# Designing an antibody against a Fimbriiglobus ruber DUF4351 protein

The starting design is an antibody Fv that sits against a helix and neighboring loop of the target, a DUF4351 domain-containing protein from Fimbriiglobus ruber. All structures and outcomes here are computational predictions, plausible but not verified by experiment.

Target: MEMTESQVVNEWISRGEARGRLVGRRQSLLRLLTKRFSGAVPDEVVRFINEQESPEVLDHWFDAAVEVYTFPQFLAVLKM

Starting design: VH: QVQLQQSGPELVRPGASVKMSCKASGYTFTTLFMHWVKQRPGQALEWIGMIDRRSGRETLNQKFRGKATLNVDKSSNTAYMQLSSLTSEDSAVYYCARNKRPRLYWGQGTTLTVSS VL: DIQMTQSPASLSASVGETVTITCRASENIYKYLTWYQQKQGKSPQLLVYNADTLEEGVPSRFSGSGSGTQFSLKINSLQPEDFGGYFCQHHYELPLTFGGGTKLEVK

Here is the predicted structure of the unmutated complex.
Amino acid sequence: MEMTESQVVNEWISRGEARGRLVGRRQSLLRLLTKRFSGAVPDEVVRFINEQESPEVLDHWFDAAVEVYTFPQFLAVLKM
Amino acid sequence: QVQLQQSGPELVRPGASVKMSCKASGYTFTTLFMHWVKQRPGQALEWIGMIDRRSGRETLNQKFRGKATLNVDKSSNTAYMQLSSLTSEDSAVYYCARNKRPRLYWGQGTTLTVSS
Amino acid sequence: DIQMTQSPASLSASVGETVTITCRASENIYKYLTWYQQKQGKSPQLLVYNADTLEEGVPSRFSGSGSGTQFSLKINSLQPEDFGGYFCQHHYELPLTFGGGTKLEVK
Repeated sequence: MEMTESQVVNEWISRGEARGRLVGRRQSLLRLLTKRFSGAVPDEVVRFINEQESPEVLDHWFDAAVEVYTFPQFLAVLKM
Repeated sequence: QVQLQQSGPELVRPGASVKMSCKASGYTFTTLFMHWVKQRPGQALEWIGMIDRRSGRETLNQKFRGKATLNVDKSSNTAYMQLSSLTSEDSAVYYCARNKRPRLYWGQGTTLTVSS
Repeated sequence: DIQMTQSPASLSASVGETVTITCRASENIYKYLTWYQQKQGKSPQLLVYNADTLEEGVPSRFSGSGSGTQFSLKINSLQPEDFGGYFCQHHYELPLTFGGGTKLEVK
């Protein structure tokens, strides 16, 4: 019972779209942090964000980055 | 779009505790933090603290440590504040507010009267 | 903590007059200042944010100005509905703090 060619192609497209949405979320969050906190995001924070595979968690972190007043408050949300 | 509905007025005796609620309702609510503010007549408003409605983690003004405890029930989209060891100084209107940085949008307030 | 000093505490004026309310911050808060109106028995309503940006739906007779440590709310040509309470709030850091308020009363 092998997948049809159409099923294989559709799976590849879906994986590409999911990966693109994760990369987009990571990039938007990092850009927001840079703009709000006047500088480069520390490398360890960049790695931590780029290792996150849950779009829901990335959305939570984005919402926090919009609303917190200081960078340490944001780090507390990340549990760093 | 989003409404904050707070629980009704409370009349309590000194030394008791009280728990008040703030329910967010309406369209999809994306604001993460819920703030709590105290207003006594003739005095400046005081920020009590805020709660992360997803994680349940509170951040309190140092002035209210030991006095206020913040909680959230994710399933009902309701934030709670408990005030303990009540005195007449705790008589006030208490607001919940959502943060749409840099500004707050407020609930209708809950009046607390502590009377001996 | 950043202290907000608001003046005057009370102000009497007539319909059609122009009034100004001020807030001073104890430290530089740049433009992270918001003005609210609060009618007796009601929750605060947003007027101006980021010191000088008028909230949608607020009449253009309201205007905010200032930066750093000195801020003003100006109300041109007062209308009957403008009487009530006004206060400022900063959003620069935690804890959030508020001005002491101004009670604007009809003369």

Numbering runs sequentially along the heavy chain (HC), light chain (LC) and target, without an antibody numbering scheme.

In CDR-H1, HC Leu32 rests on target His60, Asp63 and Ala64, and HC Phe33 covers target Ala64, Glu67 and Val68. CDR-H2 meets target His60, while CDR-H3 and CDR-L3 gather around target Tyr69.

## The His60 and Tyr69 contacts

Round 1 tests HC D52S + LC L96M, which is expected to hurt. HC Asp52 in CDR-H2 hydrogen-bonds to target His60, and LC Leu96 in CDR-L3 lies against target Tyr69. The variant cannot be placed reliably. Serine may be too short to keep the hydrogen bond, but either mutation could be responsible.

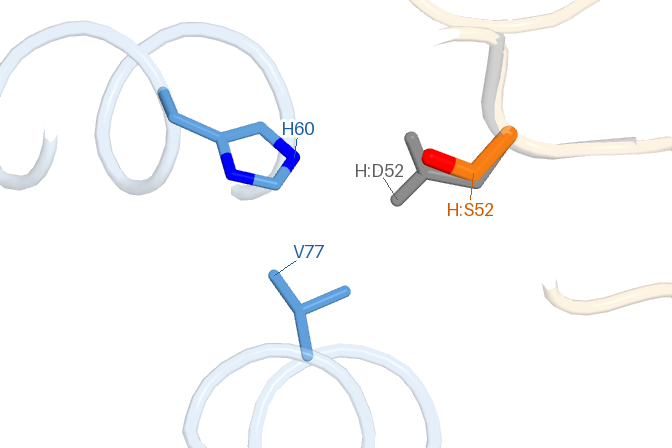
HC D52S near target His60 and Val77, overlaid on the earlier pose, with the old side chain gray, the new one orange and target residues blue. Each close-up shows one of several predicted models, with close polar atoms joined by dashes; the text counts only contacts that most of the models share.

In round 2, LC L96W leaves predicted affinity about the same. Tryptophan keeps the contact with target Tyr69, and LC Tyr32 and His91 make new contacts nearby. However, HC Phe33 loses target Val68 and LC Leu94 loses target Gln73, so the gains may be offset. The starting design remains the running best.

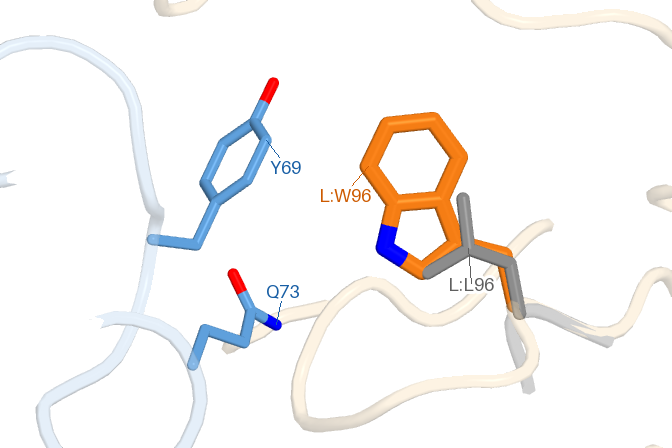
LC L96W with target Tyr69 and Gln73, the old binder overlaid on the new pose.

## CDR-H3 beside Arg36

Round 3 tries HC R101H, and predicted affinity decreases. HC Arg101 lies along target Tyr69 and Arg36, despite sharing the latter's positive charge. With the shorter, mostly neutral histidine, the model finds no dependable pose.

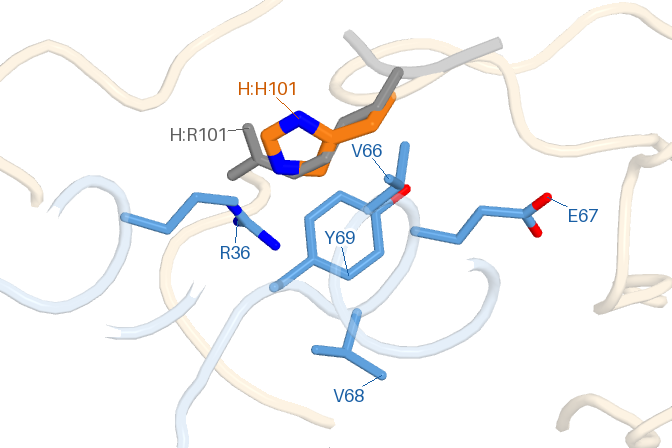
HC R101H with target Arg36, Val66, Glu67, Val68 and Tyr69.

HC R101D, in round 4, is predicted to be harmful. Aspartate could in principle pair with target Arg36, yet the placement becomes uncertain. Arginine's reach may matter more than the repulsion it brings.

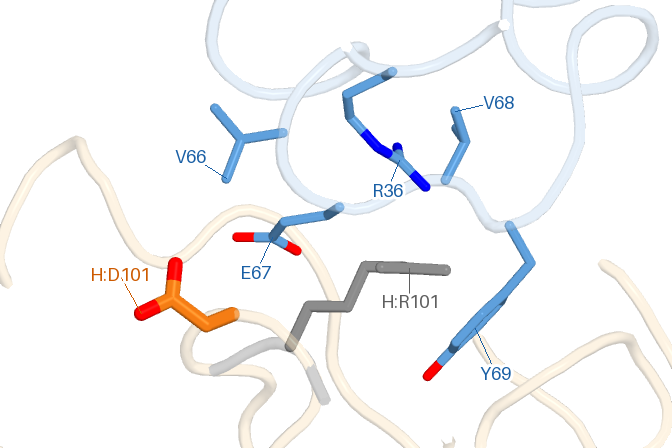
HC R101D overlaid on the earlier pose, with target Arg36 and Val66 through Tyr69.

## CDR-H2 and the helix

Round 5 combines HC R54H + LC L94A and is expected to hurt. HC Arg54 leans on target His60, and LC Leu94 touches target Tyr69 and Gln73. Both replacements are smaller and may give up packing, but without a clear pose their effects cannot be separated.

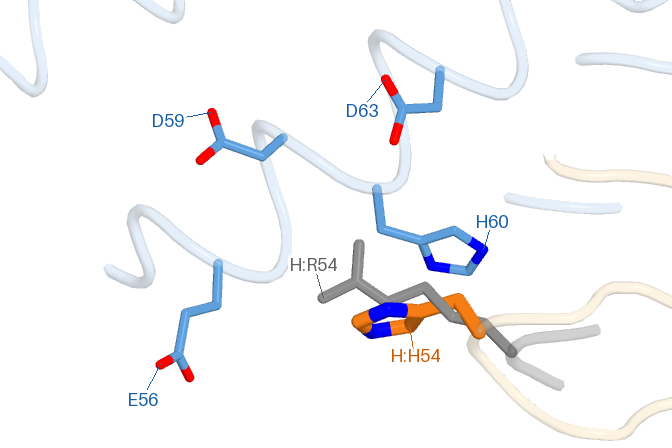
HC R54H with target Glu56, Asp59, His60 and Asp63.

With HC D52L in round 6, predicted affinity falls. Leucine is similar in shape to aspartate but cannot hydrogen-bond to target His60, and the binding mode is left unresolved. Together with the serine variant, this suggests the position needs a well-placed polar partner for the histidine.

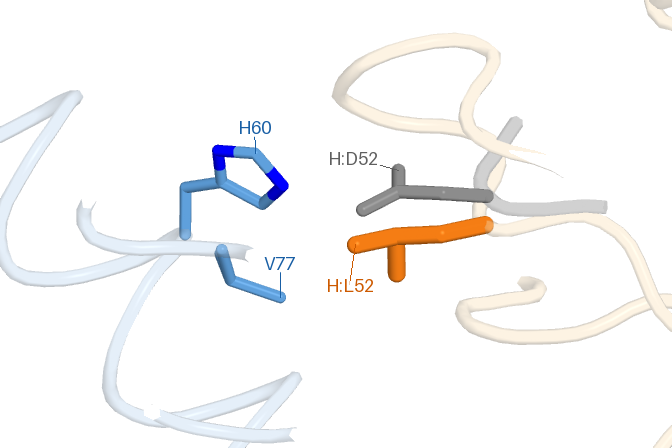
HC D52L overlaid on the earlier pose, with target His60 and Val77.

## Packing by CDR-H1 and CDR-H3

Round 7's HC F33N + HC H35I is predicted to be harmful. HC Phe33 spreads over target Ala64, Glu67 and Val68, whereas HC His35 only grazes target Tyr69. No trustworthy pose emerges. Losing the ring from a largely nonpolar patch is a plausible cause, though the pair does not isolate it.

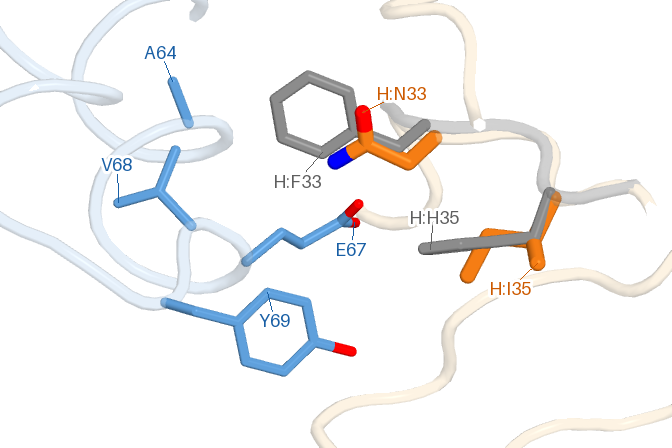
HC F33N + HC H35I overlaid on the earlier pose, with target Ala64, Glu67, Val68 and Tyr69.

In round 8, HC R101F is expected to hurt. A phenyl ring might stack on target Tyr69, but the model cannot settle on a placement. As with histidine and aspartate, the missing feature may be arginine's long, flexible chain and charged tip.

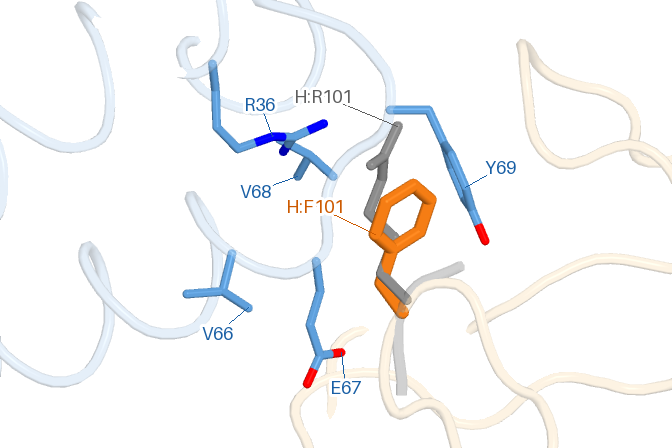
HC R101F overlaid on the earlier pose, with target Arg36 and Val66 through Tyr69.

Round 9 introduces HC T30D + HC L32N, and predicted affinity drops. HC Thr30 just brushes target Glu67, while HC Leu32 sits on the helix at target His60, Asp63 and Ala64. The new pose is uncertain. An acid near the glutamate or the loss of nonpolar packing could each contribute.

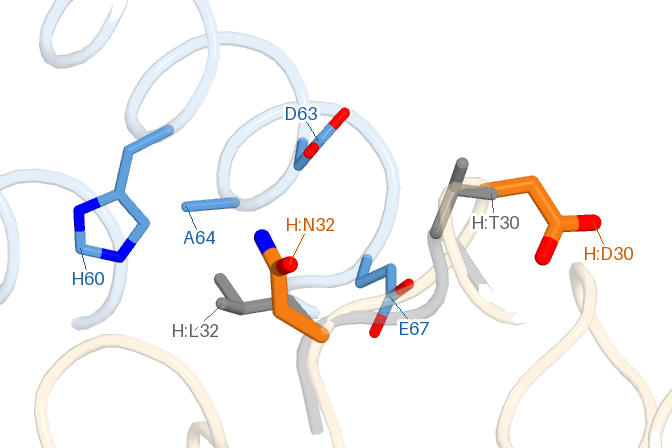
HC T30D + HC L32N overlaid on the earlier pose, with target His60, Asp63, Ala64 and Glu67.

HC T31E + HC M50N, in round 10, is predicted to be harmful. HC Thr31 scarcely reaches target Glu67, and HC Met50 in CDR-H2 has no consistent partner on the target, yet the variant has no reliable pose. The contacts explain little, although repulsion between the glutamates is possible.

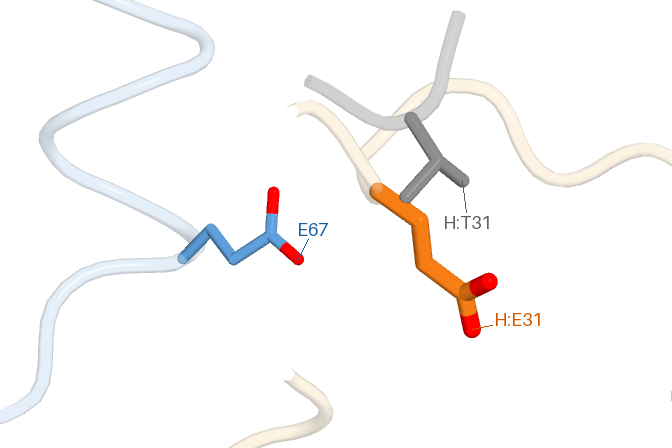
HC T31E with target Glu67.

Round 11 tests HC F33L, which is expected to hurt. Leucine is still hydrophobic, but the fit over target Ala64, Glu67 and Val68 is no longer well defined. This single mutation suggests that the patch needs the breadth of the aromatic ring.

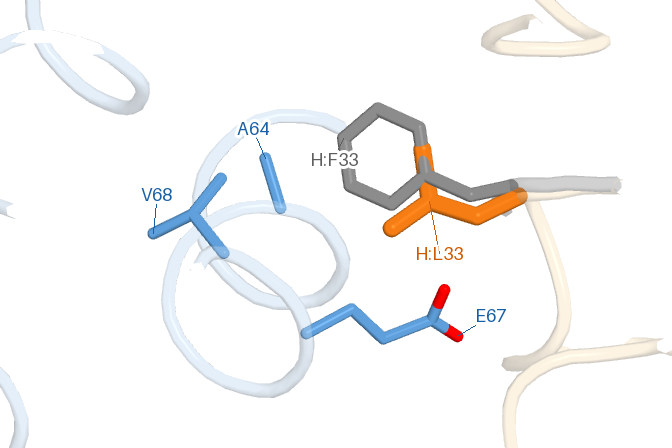
HC F33L overlaid on the earlier pose, with target Ala64, Glu67 and Val68.

## Along the helix and into the Tyr69 loop

In round 12, HC R54T + LC L96G is predicted to be harmless, with no clear gain. HC Thr54 still contacts target His60, while LC Gly96 loses target Tyr69. HC Pro102 and LC Tyr32 pick up that tyrosine, perhaps compensating, and HC Phe33 trades target Val68 for Val77. The running best is still the starting design.

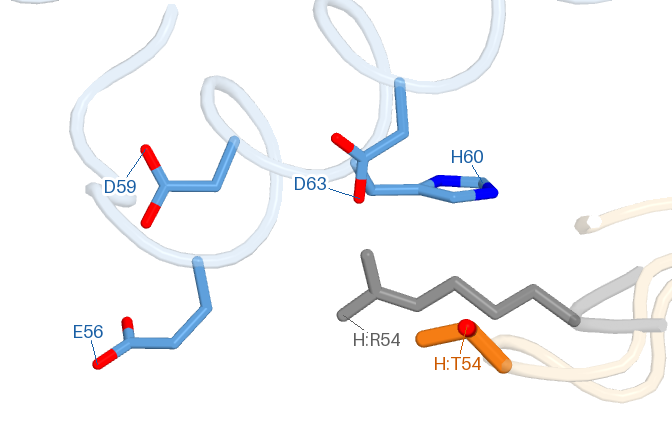
HC R54T with target Glu56, Asp59, His60 and Asp63.

Round 13 pairs HC N99Q + LC L94M, and predicted affinity increases. HC Asn99 in CDR-H3 hydrogen-bonds to target Tyr69 and the backbone of target Glu67. Glutamine, one carbon longer, keeps the backbone bond, lies against Tyr69 and hydrogen-bonds to target Gln73. LC Met94 keeps Gln73 but lets go of Tyr69.

Elsewhere, HC Phe33 gains target Val77, and LC Leu96 loses target Tyr69. Backbone hydrogen bonding to target Glu67 passes from HC Leu32 and Phe33 to HC Arg101. Glutamine's reach is a plausible benefit, but neither mutation is tested alone. Both carry forward in the new running best.

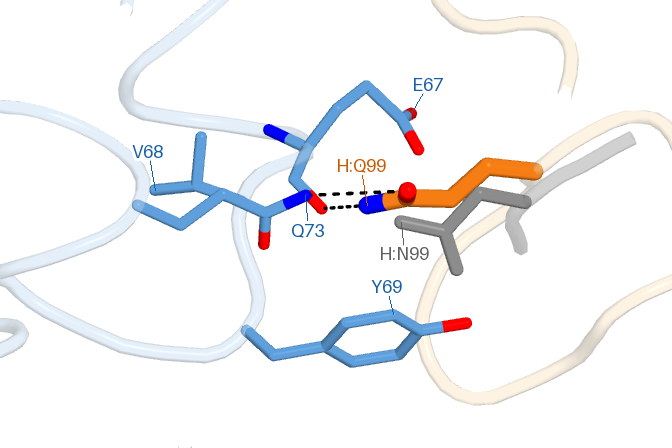
HC N99Q with target Glu67, Val68, Tyr69 and Gln73, the old binder overlaid on the new pose.

HC Q99E, in round 14, is expected to hurt badly. Glutamate has glutamine's shape but cannot donate a hydrogen bond to the backbone carbonyl of target Glu67, and it brings negative charge near that acidic residue. Either could explain why no convincing pose remains.

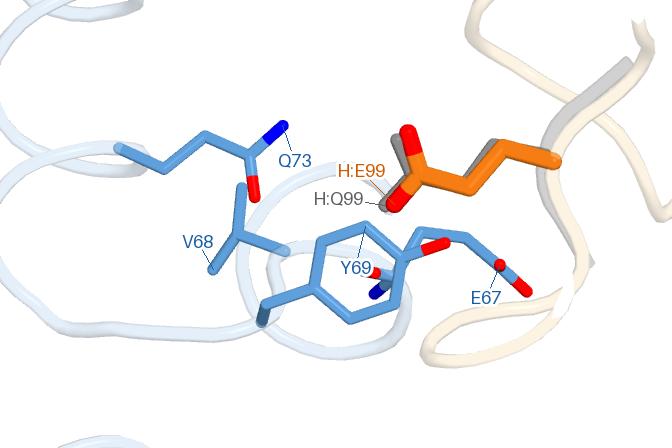
HC Q99E overlaid on the earlier pose, with target Glu67, Val68, Tyr69 and Gln73.

Round 15 returns to LC L96W, which is now predicted to be helpful. In the running best, LC Leu96 has no lasting hold on the target. The larger tryptophan reaches target Tyr69, and HC Lys100 gains a backbone hydrogen bond to target Glu67. In round 2 leucine already touched the tyrosine, which may be why the same mutation added nothing there. This variant becomes the running best.

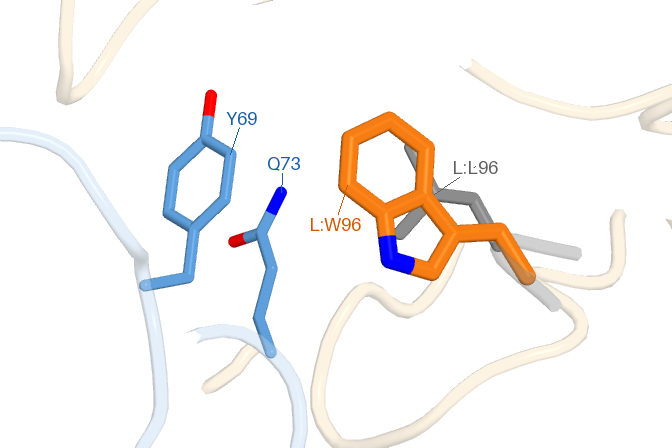
LC L96W with target Tyr69 and Gln73.

With HC L32P + HC Q99N in round 16, predicted affinity decreases sharply. HC Pro32 gives up leucine's seat on target His60, Asp63 and Ala64 and only skims Asp63 and Glu67. HC Asn99 loses glutamine's hydrogen bonds and hardly meets target Glu67 and Tyr69. The binder shifts, and HC Met50, Arg57 and Lys100 also lose contacts. Proline's rigidity and asparagine's shorter reach could both be involved.

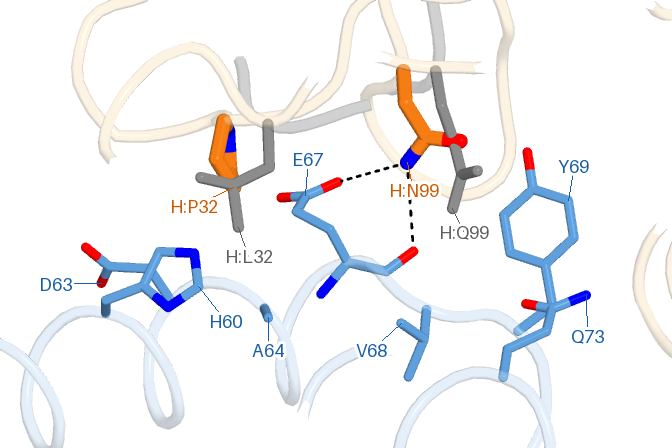
HC L32P + HC Q99N with target His60, Asp63, Ala64, Glu67, Val68, Tyr69 and Gln73.

## CDR-L1 at Thr70

Round 17 tries LC Y32K, which is expected to help. The aromatic tyrosine and the flexible, positive lysine both rest against target Thr70, so the contacts do not account for the gain. The mutation is kept.

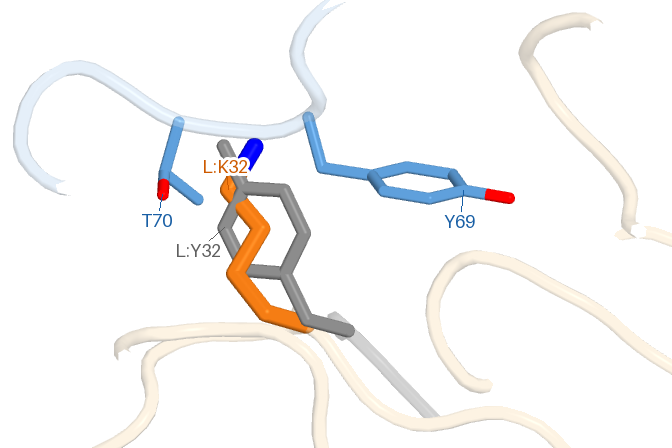
LC Y32K with target Tyr69 and Thr70.

## The resulting interface

The best design overall carries HC N99Q + LC Y32K + LC L94M + LC L96W. It is predicted to bind far better than the starting design, and its interface is modelled with confidence.

Final design: VH: QVQLQQSGPELVRPGASVKMSCKASGYTFTTLFMHWVKQRPGQALEWIGMIDRRSGRETLNQKFRGKATLNVDKSSNTAYMQLSSLTSEDSAVYYCARQKRPRLYWGQGTTLTVSS VL: DIQMTQSPASLSASVGETVTITCRASENIYKKLTWYQQKQGKSPQLLVYNADTLEEGVPSRFSGSGSGTQFSLKINSLQPEDFGGYFCQHHYEMPWTFGGGTKLEVK

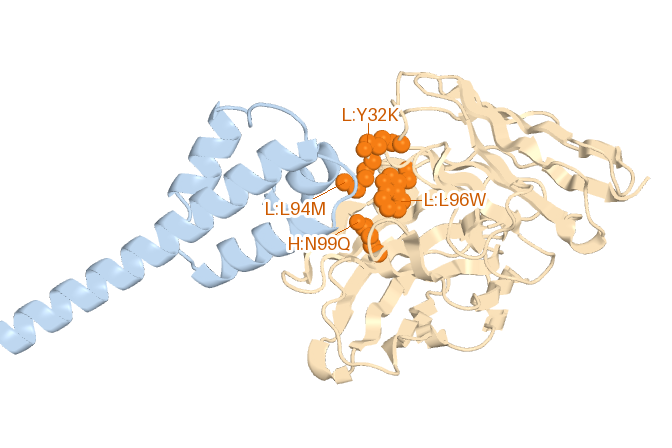
The final complex, with the target pale blue, the binder pale orange and side chains that differ from the start as orange spheres.

## What the target wants

Along the helix, the predictions favor leucine at HC 32, the broad ring of phenylalanine at HC 33, and aspartate at HC 52 to hydrogen-bond with target His60. HC Arg54 forms a salt bridge with target Asp63 in the final model, though threonine is tolerated in an earlier paired change.

Around the loop, they favor glutamine at HC 99, linking the target's Glu67 backbone to Gln73, and arginine at HC 101 despite nearby target Arg36. With HC Gln99 and LC Met94 in place, they prefer tryptophan at LC 96 against target Tyr69 and lysine at LC 32 against target Thr70.

They argue against shrinking HC Phe33, replacing HC Asp52 or Arg101, and putting an acid at HC 99. Less certainly, since the evidence comes from paired mutations, they also disfavor asparagine or proline at HC 32 and acids at HC 30 or 31 near target Glu67.